# Computed Substitutions in an Antibody Fv Against Archaeal Ribosomal Protein eL13

The target is large ribosomal subunit protein eL13 from Candidatus Bathyarchaeota archaeon; the sequence shown may be one domain of it.

Target sequence: MSIKAVVYRGRRKRFGKGFSVGELKAAGLSVREALALKIPVDVRRRTSHEENIRVLREYIAIVSRKEGLKEPAPSIGSGGSD

Starting Fv, heavy chain (HC) and light chain (LC), each numbered sequentially: VH: EVQLVESGGGLVKPGGSLKLSCTASGFTSSFLFMSWVRQTPEKRLEWVAFIPTVNGNKYYPDTVKGRFTISRDNAENTLYLQMSSLKSEDTAIYYCARRGDNYLDYWGLGTTLTVSS VL: DIQMTQSPSSLSASLGGRVTITCKASQDILGELAWYQHKPGKGPRLLIHYADTLQPGIPSRFSGSGSGRDYSFSISNLEPEDVATYYCLQAFSEYSFGAGTKLELK

In silico complex, binder last:
Amino acid sequence: MSIKAVVYRGRRKRFGKGFSVGELKAAGLSVREALALKIPVDVRRRTSHEENIRVLREYIAIVSRKEGLKEPAPSIGSGGSD
Amino acid sequence: EVQLVESGGGLVKPGGSLKLSCTASGFTSSFLFMSWVRQTPEKRLEWVAFIPTVNGNKYYPDTVKGRFTISRDNAENTLYLQMSSLKSEDTAIYYCARRGDNYLDYWGLGTTLTVSS
Amino acid sequence: DIQMTQSPSSLSASLGGRVTITCKASQDILGELAWYQHKPGKGPRLLIHYADTLQPGIPSRFSGSGSGRDYSFSISNLEPEDVATYYCLQAFSEYSFGAGTKLELK
Repeated sequence: MSIKAVVYRGRRKRFGKGFSVGELKAAGLSVREALALKIPVDVRRRTSHEENIRVLREYIAIVSRKEGLKEPAPSIGSGGSD
Repeated sequence: EVQLVESGGGLVKPGGSLKLSCTASGFTSSFLFMSWVRQTPEKRLEWVAFIPTVNGNKYYPDTVKGRFTISRDNAENTLYLQMSSLKSEDTAIYYCARRGDNYLDYWGLGTTLTVSS
Repeated sequence: DIQMTQSPSSLSASLGGRVTITCKASQDILGELAWYQHKPGKGPRLLIHYADTLQPGIPSRFSGSGSGRDYSFSISNLEPEDVATYYCLQAFSEYSFGAGTKLELK
């Protein structure tokens, strides 16, 4: 699965060259890590869009599941069962 | 708690081969990136191999490319480094490391390789 | 390949003092720099990532700064446990470490 960053030209949204370094940092990735996962990176873009950060986080979760790595189950403790 | 334990180090003659292992225990969370980093007798740290996924690309510096192969077995929670054509400059303490939340933040205690006549 | 020039190679300082270590990259690494502490018999310990962000659990007397090619790391209020070798790491391209700085107490 390939992922794409969005950028804006005026009010028009388009797919850009890649994710900015700021977006990668917000998603907890270094540039090296992003490139190793074949995530496109645009080192010149200075903008940071929340939807791109969300796309990166979802992609990391997808790749982790494909590797067969367990995701910790969220635990919502209701007292007193059993 | 996460614990990384390297093994397989030893004394090898130049030209020889050796396979290092790193077993991860105490974790149930996902992590993608694993690496081998070595410390030379001069106390320099050198990255020697990087693997993001089992079937993805594997990365090496030119100093070891063609001689070292990194691999991982997610079912066994184990990282490997197959080394061949060993040289005296490969003498080092070899650490496995993985990315937890940021960069390489989980490291083992290291296993020592000595390459000597 | 990105060369990391770390200075100084060694330091001697008093308890309670302050030290500063620098790393200069051969090209812009856009803040993709980490600082590690290494003690014999242990694996390196990550202190600071993304040039200036302290790892959880690391005391605030450790700090980092810098951008572009030039990065600094400081320890204030030095304690005996800070005796170690310190390394910078660039994670922009092909991981590379500085040569290390050995810190000793007077």

Nothing here was measured: the structures are predictions, and each binding outcome was judged from how the modelled interface scored.

## HC Tyr59 and the light-chain loops

Mutant 1 combined tyrosine 59 to arginine in HC (CDR-H2) with alanine 91 to aspartate in LC (CDR-L3). HC Tyr59 had packed against target Ala36, while LC Ala91 only grazed target Ser30, Val31 and Arg32. The pair was predicted to impair binding, so the starting Fv remained the incumbent. HC Arg59 found no steady partner. LC Asp91 gained a hydrogen bond to target Ser30 and a salt bridge with target Arg32, but it also sat close to target Glu33, where like charges probably repelled.

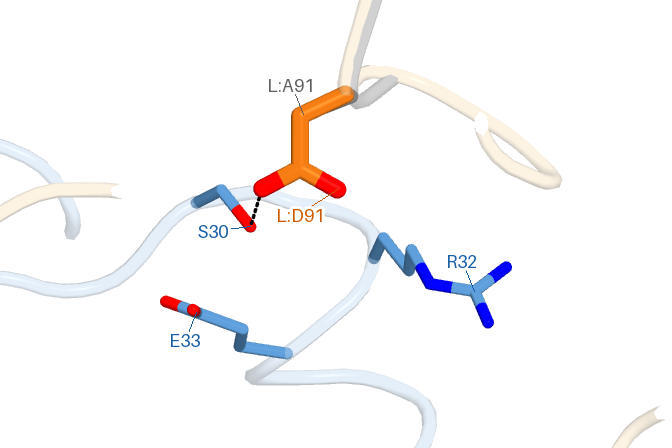
Close-up of alanine 91 to aspartate in LC, with the old side chain in gray, the new one in orange and target Ser30, Arg32 and Glu33 in blue. These views use one predicted model apiece and draw its polar contacts as dashes; the text goes by what most predictions agree on, which may be fewer bonds.

Mutant 2 carried leucine 32 to glutamine in HC (CDR-H1) and tyrosine 50 to histidine in LC (CDR-L2). HC Leu32 had rested on target Val63; LC Tyr50 had packed on target Lys25 and hydrogen-bonded to the backbone of target Leu29. This was a poorer predicted binder than the incumbent, and neither substitution was kept. The model did not place the new side chains reliably, so their contacts are unknown. Polar glutamine is probably a weaker match than leucine for a valine.

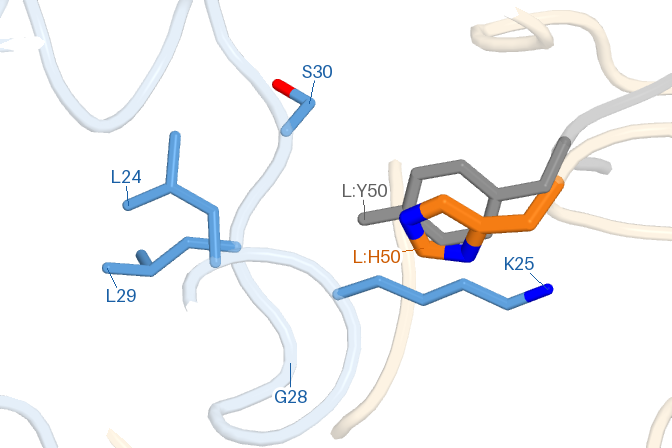
Close-up of tyrosine 50 to histidine in LC, with target Leu24, Lys25, Gly28, Leu29 and Ser30.

Mutant 3 made one substitution, glutamate 32 to asparagine in LC (CDR-L1). The glutamate had packed on target Ser30 and Val31 and hydrogen-bonded to the backbone of Val31. Predicted affinity was higher, and LC Asn32 entered the incumbent. It kept the hydrogen bond and the packing on target Val31. Elsewhere, HC Arg72 formed a salt bridge with target Glu67, while HC Asn74 lost its hydrogen bond to that residue. An uncharged side chain may simply suit the spot beside valine better.

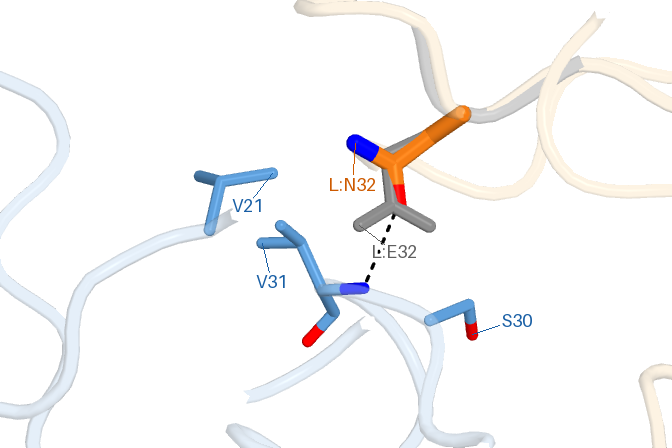
Close-up of glutamate 32 to asparagine in LC, the old binder laid onto the new pose, with target Val21, Ser30 and Val31.

Mutant 4 paired tyrosine 59 to tryptophan in HC with tyrosine 50 to asparagine in LC. HC Tyr59 was still packed on target Ala36; LC Tyr50 now touched target Lys25, Leu29 and Ser30 and kept its hydrogen bond to the backbone of Leu29. Binding was predicted to be greatly impaired, and the incumbent stood. No dependable pose emerged for either new residue. Asparagine has no aromatic ring to cover the surface that LC Tyr50 covered, which may be part of the loss, but the pairing leaves the blame unassigned.

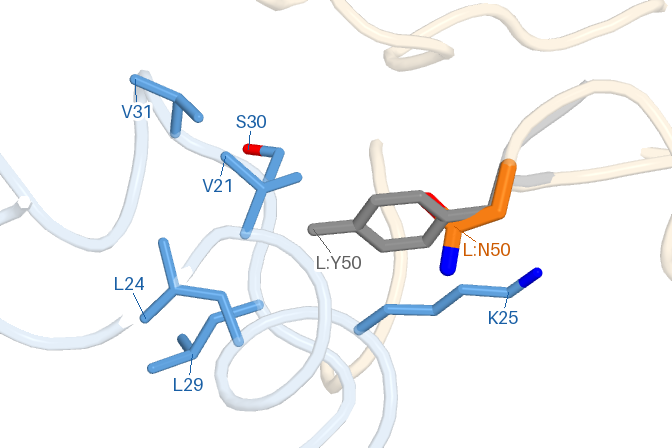
Close-up of tyrosine 50 to asparagine in LC, the variant laid onto the earlier design's pose, with target Val21, Leu24, Lys25, Leu29, Ser30 and Val31.

## The HC phenylalanines, Phe33 and Phe50

Mutant 5 changed phenylalanine 33 to lysine (CDR-H1) and phenylalanine 50 to asparagine (CDR-H2), both in HC. HC Phe33 had packed on target Leu29, Glu33 and Leu37, and HC Phe50 on target Arg32 and Ala36. It was a far poorer predicted binder, so both phenylalanines stayed. The new side chains could not be positioned with confidence. Replacing two hydrophobic rings with polar groups probably cost much of the packing.

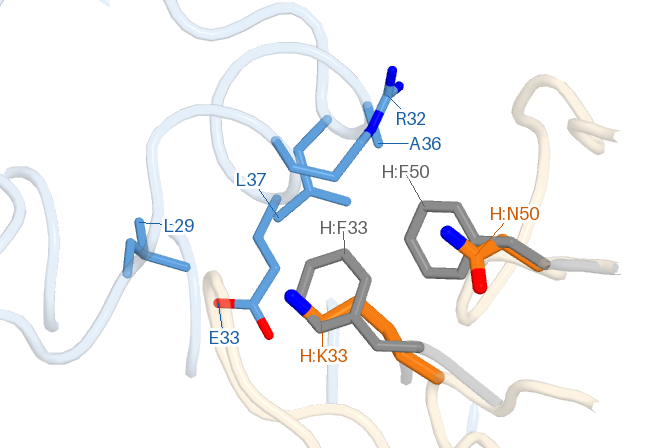
Close-up of phenylalanine 33 to lysine and phenylalanine 50 to asparagine in HC, the variant laid onto the earlier design's pose, with target Leu29, Arg32, Glu33, Ala36 and Leu37.

Mutant 6 put tyrosine at the same two HC positions, phenylalanine 33 to tyrosine and phenylalanine 50 to tyrosine, where the old rings made the contacts just described. Predicted affinity was again much lower, and the incumbent was unchanged. The pose moved. HC Tyr33 kept target Glu33 but lost Leu29 and Leu37, and HC Tyr50 had only faint contact with target Arg32 and Ala36. The added hydroxyls may sit poorly in so greasy a region.

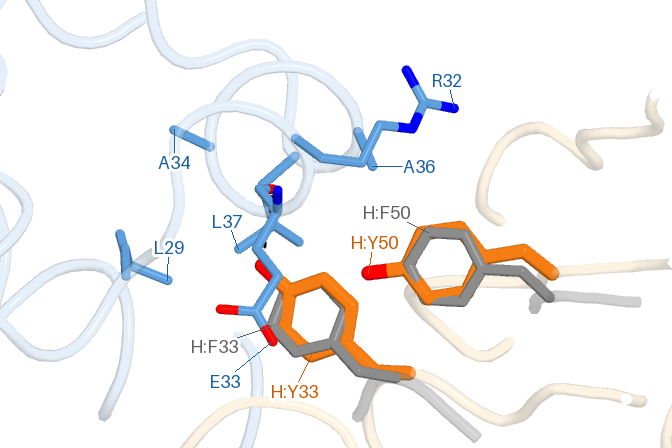
Close-up of phenylalanine 33 to tyrosine and phenylalanine 50 to tyrosine in HC, with target Leu29, Arg32, Glu33, Ala34, Ala36 and Leu37.

## LC Tyr95 and its heavy-chain partners

Mutant 7 joined phenylalanine 31 to tyrosine in HC (CDR-H1) with tyrosine 95 to leucine in LC (CDR-L3). HC Phe31 had no steady target contact, whereas LC Tyr95 packed on target Arg32. Binding was predicted to be severely impaired, and neither substitution was carried forward. Both replacements lacked a trustworthy placement. Leucine cannot offer target Arg32 an aromatic ring, a plausible though unisolated cause.

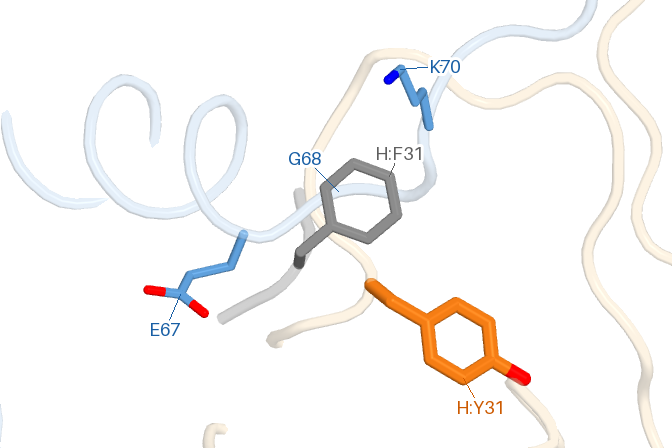
Close-up of phenylalanine 31 to tyrosine in HC, with target Glu67, Gly68 and Lys70.

Mutant 8 combined threonine 53 to lysine in HC (CDR-H2) with tyrosine 95 to threonine in LC. HC Thr53 had packed on target Glu67, and LC Tyr95 on target Arg32. This mutant, too, was a far poorer predicted binder than the incumbent, which remained in place. Neither new side chain was modelled reliably. Lysine's charge should in principle suit target Glu67, so the small, ringless threonine may be the likelier problem, but the pair cannot settle it.

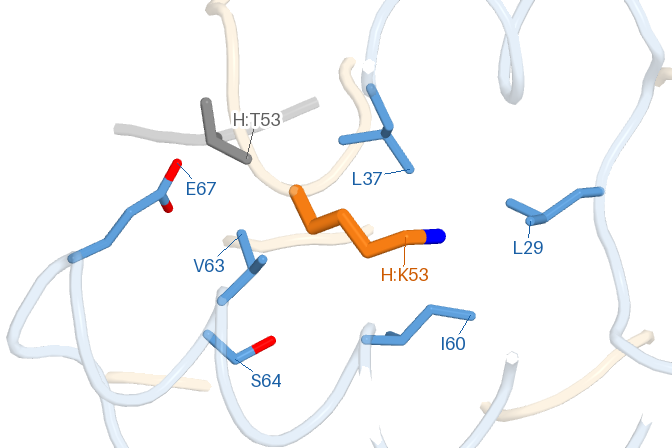
Close-up of threonine 53 to lysine in HC, with target Leu29, Leu37, Ile60, Val63, Ser64 and Glu67.

## HC Ser30, Phe33 and Arg99

Mutant 9 tested serine 30 to aspartate in HC (CDR-H1). The serine had only brushed target Ser64. Predicted binding was essentially unchanged, and the incumbent kept its serine. HC Asp30 made the same slight contact, while the salt bridge between HC Arg72 and target Glu67 disappeared. A residue with so little contact probably has little influence.

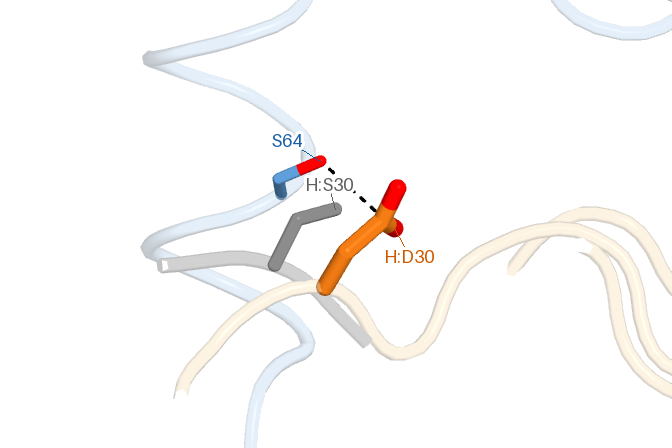
Close-up of serine 30 to aspartate in HC, with target Ser64.

Mutant 10 substituted arginine 99 to histidine in HC (CDR-H3). The arginine had hydrogen-bonded to the backbone of target Gly28, and both packed on and formed a salt bridge with target Glu33. On its own, the change was predicted to impair binding severely; HC Arg99 stayed. HC His99 retained only a hydrogen bond to target Glu33. Histidine is shorter and mostly uncharged at neutral pH, which probably explains the lost salt bridge.

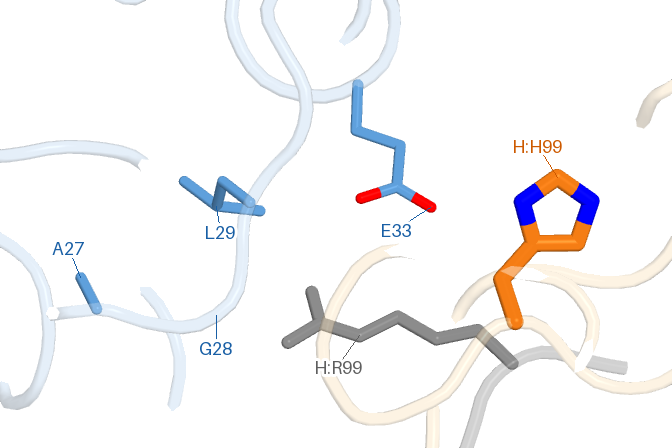
Close-up of arginine 99 to histidine in HC, with target Ala27, Gly28, Leu29 and Glu33.

Mutant 11 made phenylalanine 33 to lysine in HC by itself, against the same packing on target Leu29, Glu33 and Leu37. Predicted affinity was far lower, so the phenylalanine was retained. The lysine had no reliable pose. This isolated test shows that losing HC Phe33 to lysine is enough for a large predicted loss, probably because a charged chain is poorly suited to the leucines.

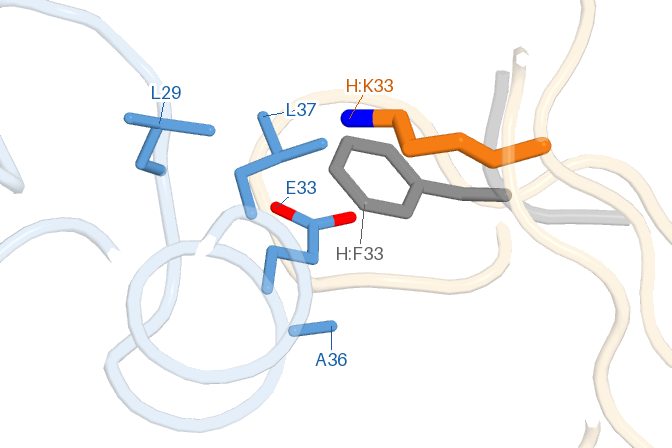
Close-up of phenylalanine 33 to lysine in HC, the variant laid onto the earlier design's pose, with target Leu29, Glu33, Ala36 and Leu37.

Mutant 12 paired serine 30 to glycine with arginine 99 to lysine, both in HC. HC Ser30 still barely met target Ser64, and HC Arg99 held target Gly28 and Glu33 as before. The mutant was a better predicted binder, and both substitutions joined the incumbent. HC Lys99 reproduced all the arginine's contacts, as its positive charge would allow. The pose shifted, however, and several contacts elsewhere were lost, so the contacts do not explain the gain or assign it to either change.

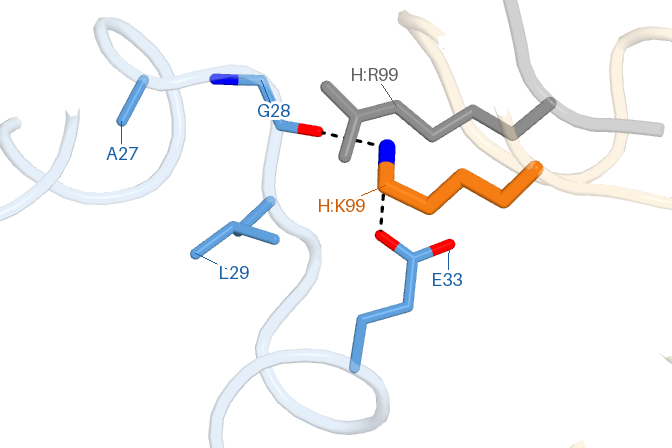
Close-up of arginine 99 to lysine in HC, with target Ala27, Gly28, Leu29 and Glu33.

## LC Ala91, LC Tyr95 and the neighbouring loops

Mutant 13 brought together valine 54 to alanine in HC (CDR-H2) and alanine 91 to asparagine in LC. HC Val54 had packed on target Val63. The backbone of LC Ala91 had hydrogen-bonded to target Ser30 and to the backbone of target Arg32. Binding was predicted to be much worse, leaving the incumbent intact. The pose shifted again: the backbone of HC Ala54 bonded to target Glu67, and LC Asn91 kept a hydrogen bond to target Ser30 but lost the one to Arg32. That loss may have mattered, though alanine 54 also gave up packing.

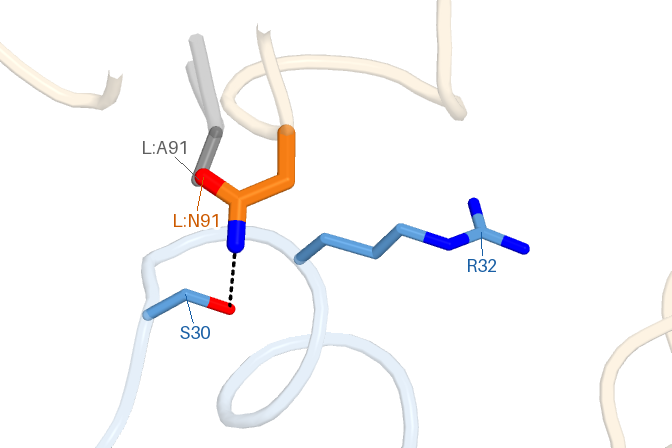
Close-up of alanine 91 to asparagine in LC, with target Ser30 and Arg32.

Mutant 14 carried leucine 30 to tyrosine (CDR-L1) and alanine 91 to asparagine, both in LC. LC Leu30 had packed on target Val21 and Val43, and LC Ala91 had made the same backbone bonds as before. The result was a far poorer predicted binder, and neither change was adopted. With no confident placement for either residue, the contacts cannot say which one did the harm.

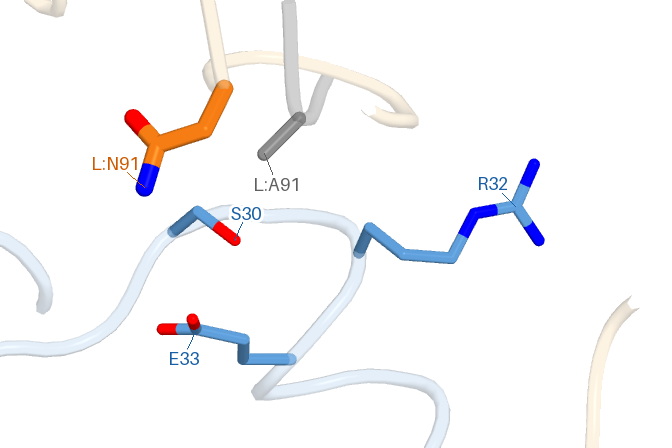
Close-up of alanine 91 to asparagine in LC, with target Ser30, Arg32 and Glu33.

Mutant 15 joined glycine 100 to aspartate in HC (CDR-H3) with tyrosine 95 to phenylalanine in LC. HC Gly100 had no steady target contact; LC Tyr95 packed on target Arg32. Predicted affinity dropped sharply, and the incumbent survived. Neither new residue was placed dependably. Phenylalanine keeps the ring and loses only the hydroxyl, so the result cannot be pinned on position 95.

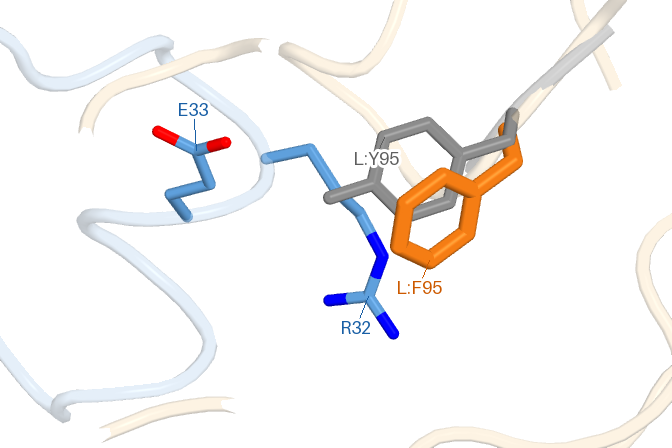
Close-up of tyrosine 95 to phenylalanine in LC, the variant laid onto the earlier design's pose, with target Arg32 and Glu33.

Mutant 16 combined phenylalanine 33 to tyrosine with asparagine 102 to lysine (CDR-H3), both in HC. HC Phe33 now packed on target Glu33, Ala36 and Leu37, while HC Asn102 scarcely met target Gly28. Binding was predicted to be greatly impaired, and both original residues stayed. Their replacements had no firm pose. A polar hydroxyl near target Ala36 and Leu37 may again have been unwelcome, though lysine 102 could share the blame.

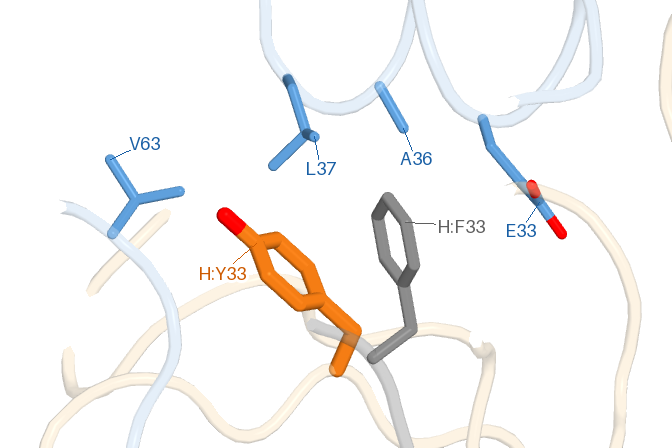
Close-up of phenylalanine 33 to tyrosine in HC, the variant laid onto the earlier design's pose, with target Glu33, Ala36, Leu37 and Val63.

## LC positions 30 and 94

Mutant 17 paired leucine 30 to tyrosine with glutamate 94 to serine (CDR-L3), both in LC. LC Leu30 had packed on target Val21 and Val43, and LC Glu94 had formed a salt bridge with target Arg32. The pair was predicted to improve binding and became the incumbent. LC Tyr30 kept only target Val43, and LC Ser94 hardly reached target Arg32. Fewer listed contacts accompanied a better prediction, so the contacts leave the gain unexplained.

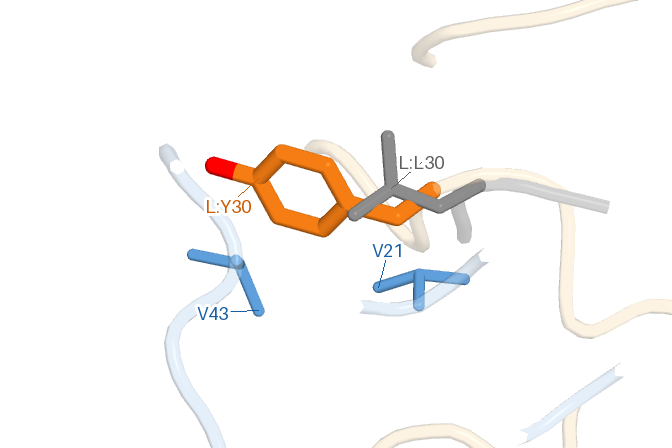
Close-up of leucine 30 to tyrosine in LC, with target Val21 and Val43.

## The final Fv

Mutant 17 was the overall best, with a far higher predicted affinity than the starting Fv. It carried glycine 30 and lysine 99 in HC, and tyrosine 30, asparagine 32 and serine 94 in LC.

Final Fv, HC and LC: VH: EVQLVESGGGLVKPGGSLKLSCTASGFTSGFLFMSWVRQTPEKRLEWVAFIPTVNGNKYYPDTVKGRFTISRDNAENTLYLQMSSLKSEDTAIYYCARKGDNYLDYWGLGTTLTVSS VL: DIQMTQSPSSLSASLGGRVTITCKASQDIYGNLAWYQHKPGKGPRLLIHYADTLQPGIPSRFSGSGSGRDYSFSISNLEPEDVATYYCLQAFSSYSFGAGTKLELK

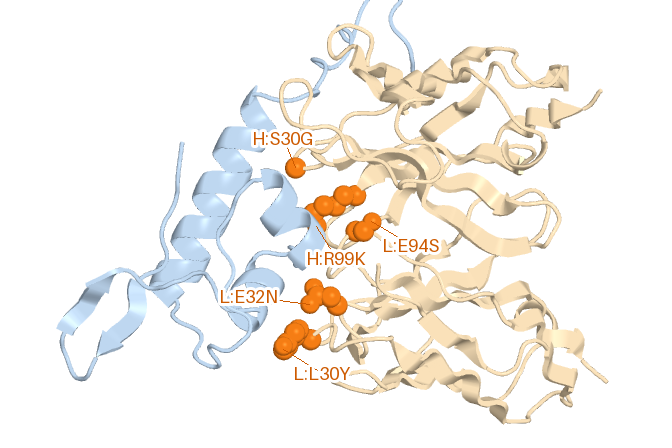
The whole final complex, with the target in pale blue, the binder in pale orange and the side chains that differ from the start as orange spheres.

## What this target wants from a binder

The predictions favor a hydrophobic, aromatic centre in HC. Phenylalanine 33 is the clearest case: lysine alone was strongly unfavorable, and tyrosine fared badly in two combinations. Phenylalanine 50 beside target Arg32 and Ala36 also looks worth keeping, though it was never tested alone.

HC position 99 calls for a long, positively charged side chain facing target Glu33. Arginine and lysine both made the salt bridge; histidine did not.

In LC, asparagine 32 is favored over glutamate by a test of that change alone. Tyrosines 50 and 95 and alanine 91 are best left in place, but only provisionally, because every change there came with another. Tyrosine at LC position 30 was accepted with serine 94 but not with asparagine 91, so its value may depend on its partners.

HC position 30 appears permissive. The main things to avoid are polar or charged replacements for HC Phe33, loss of positive charge at HC position 99, and a negative charge close to target Glu33.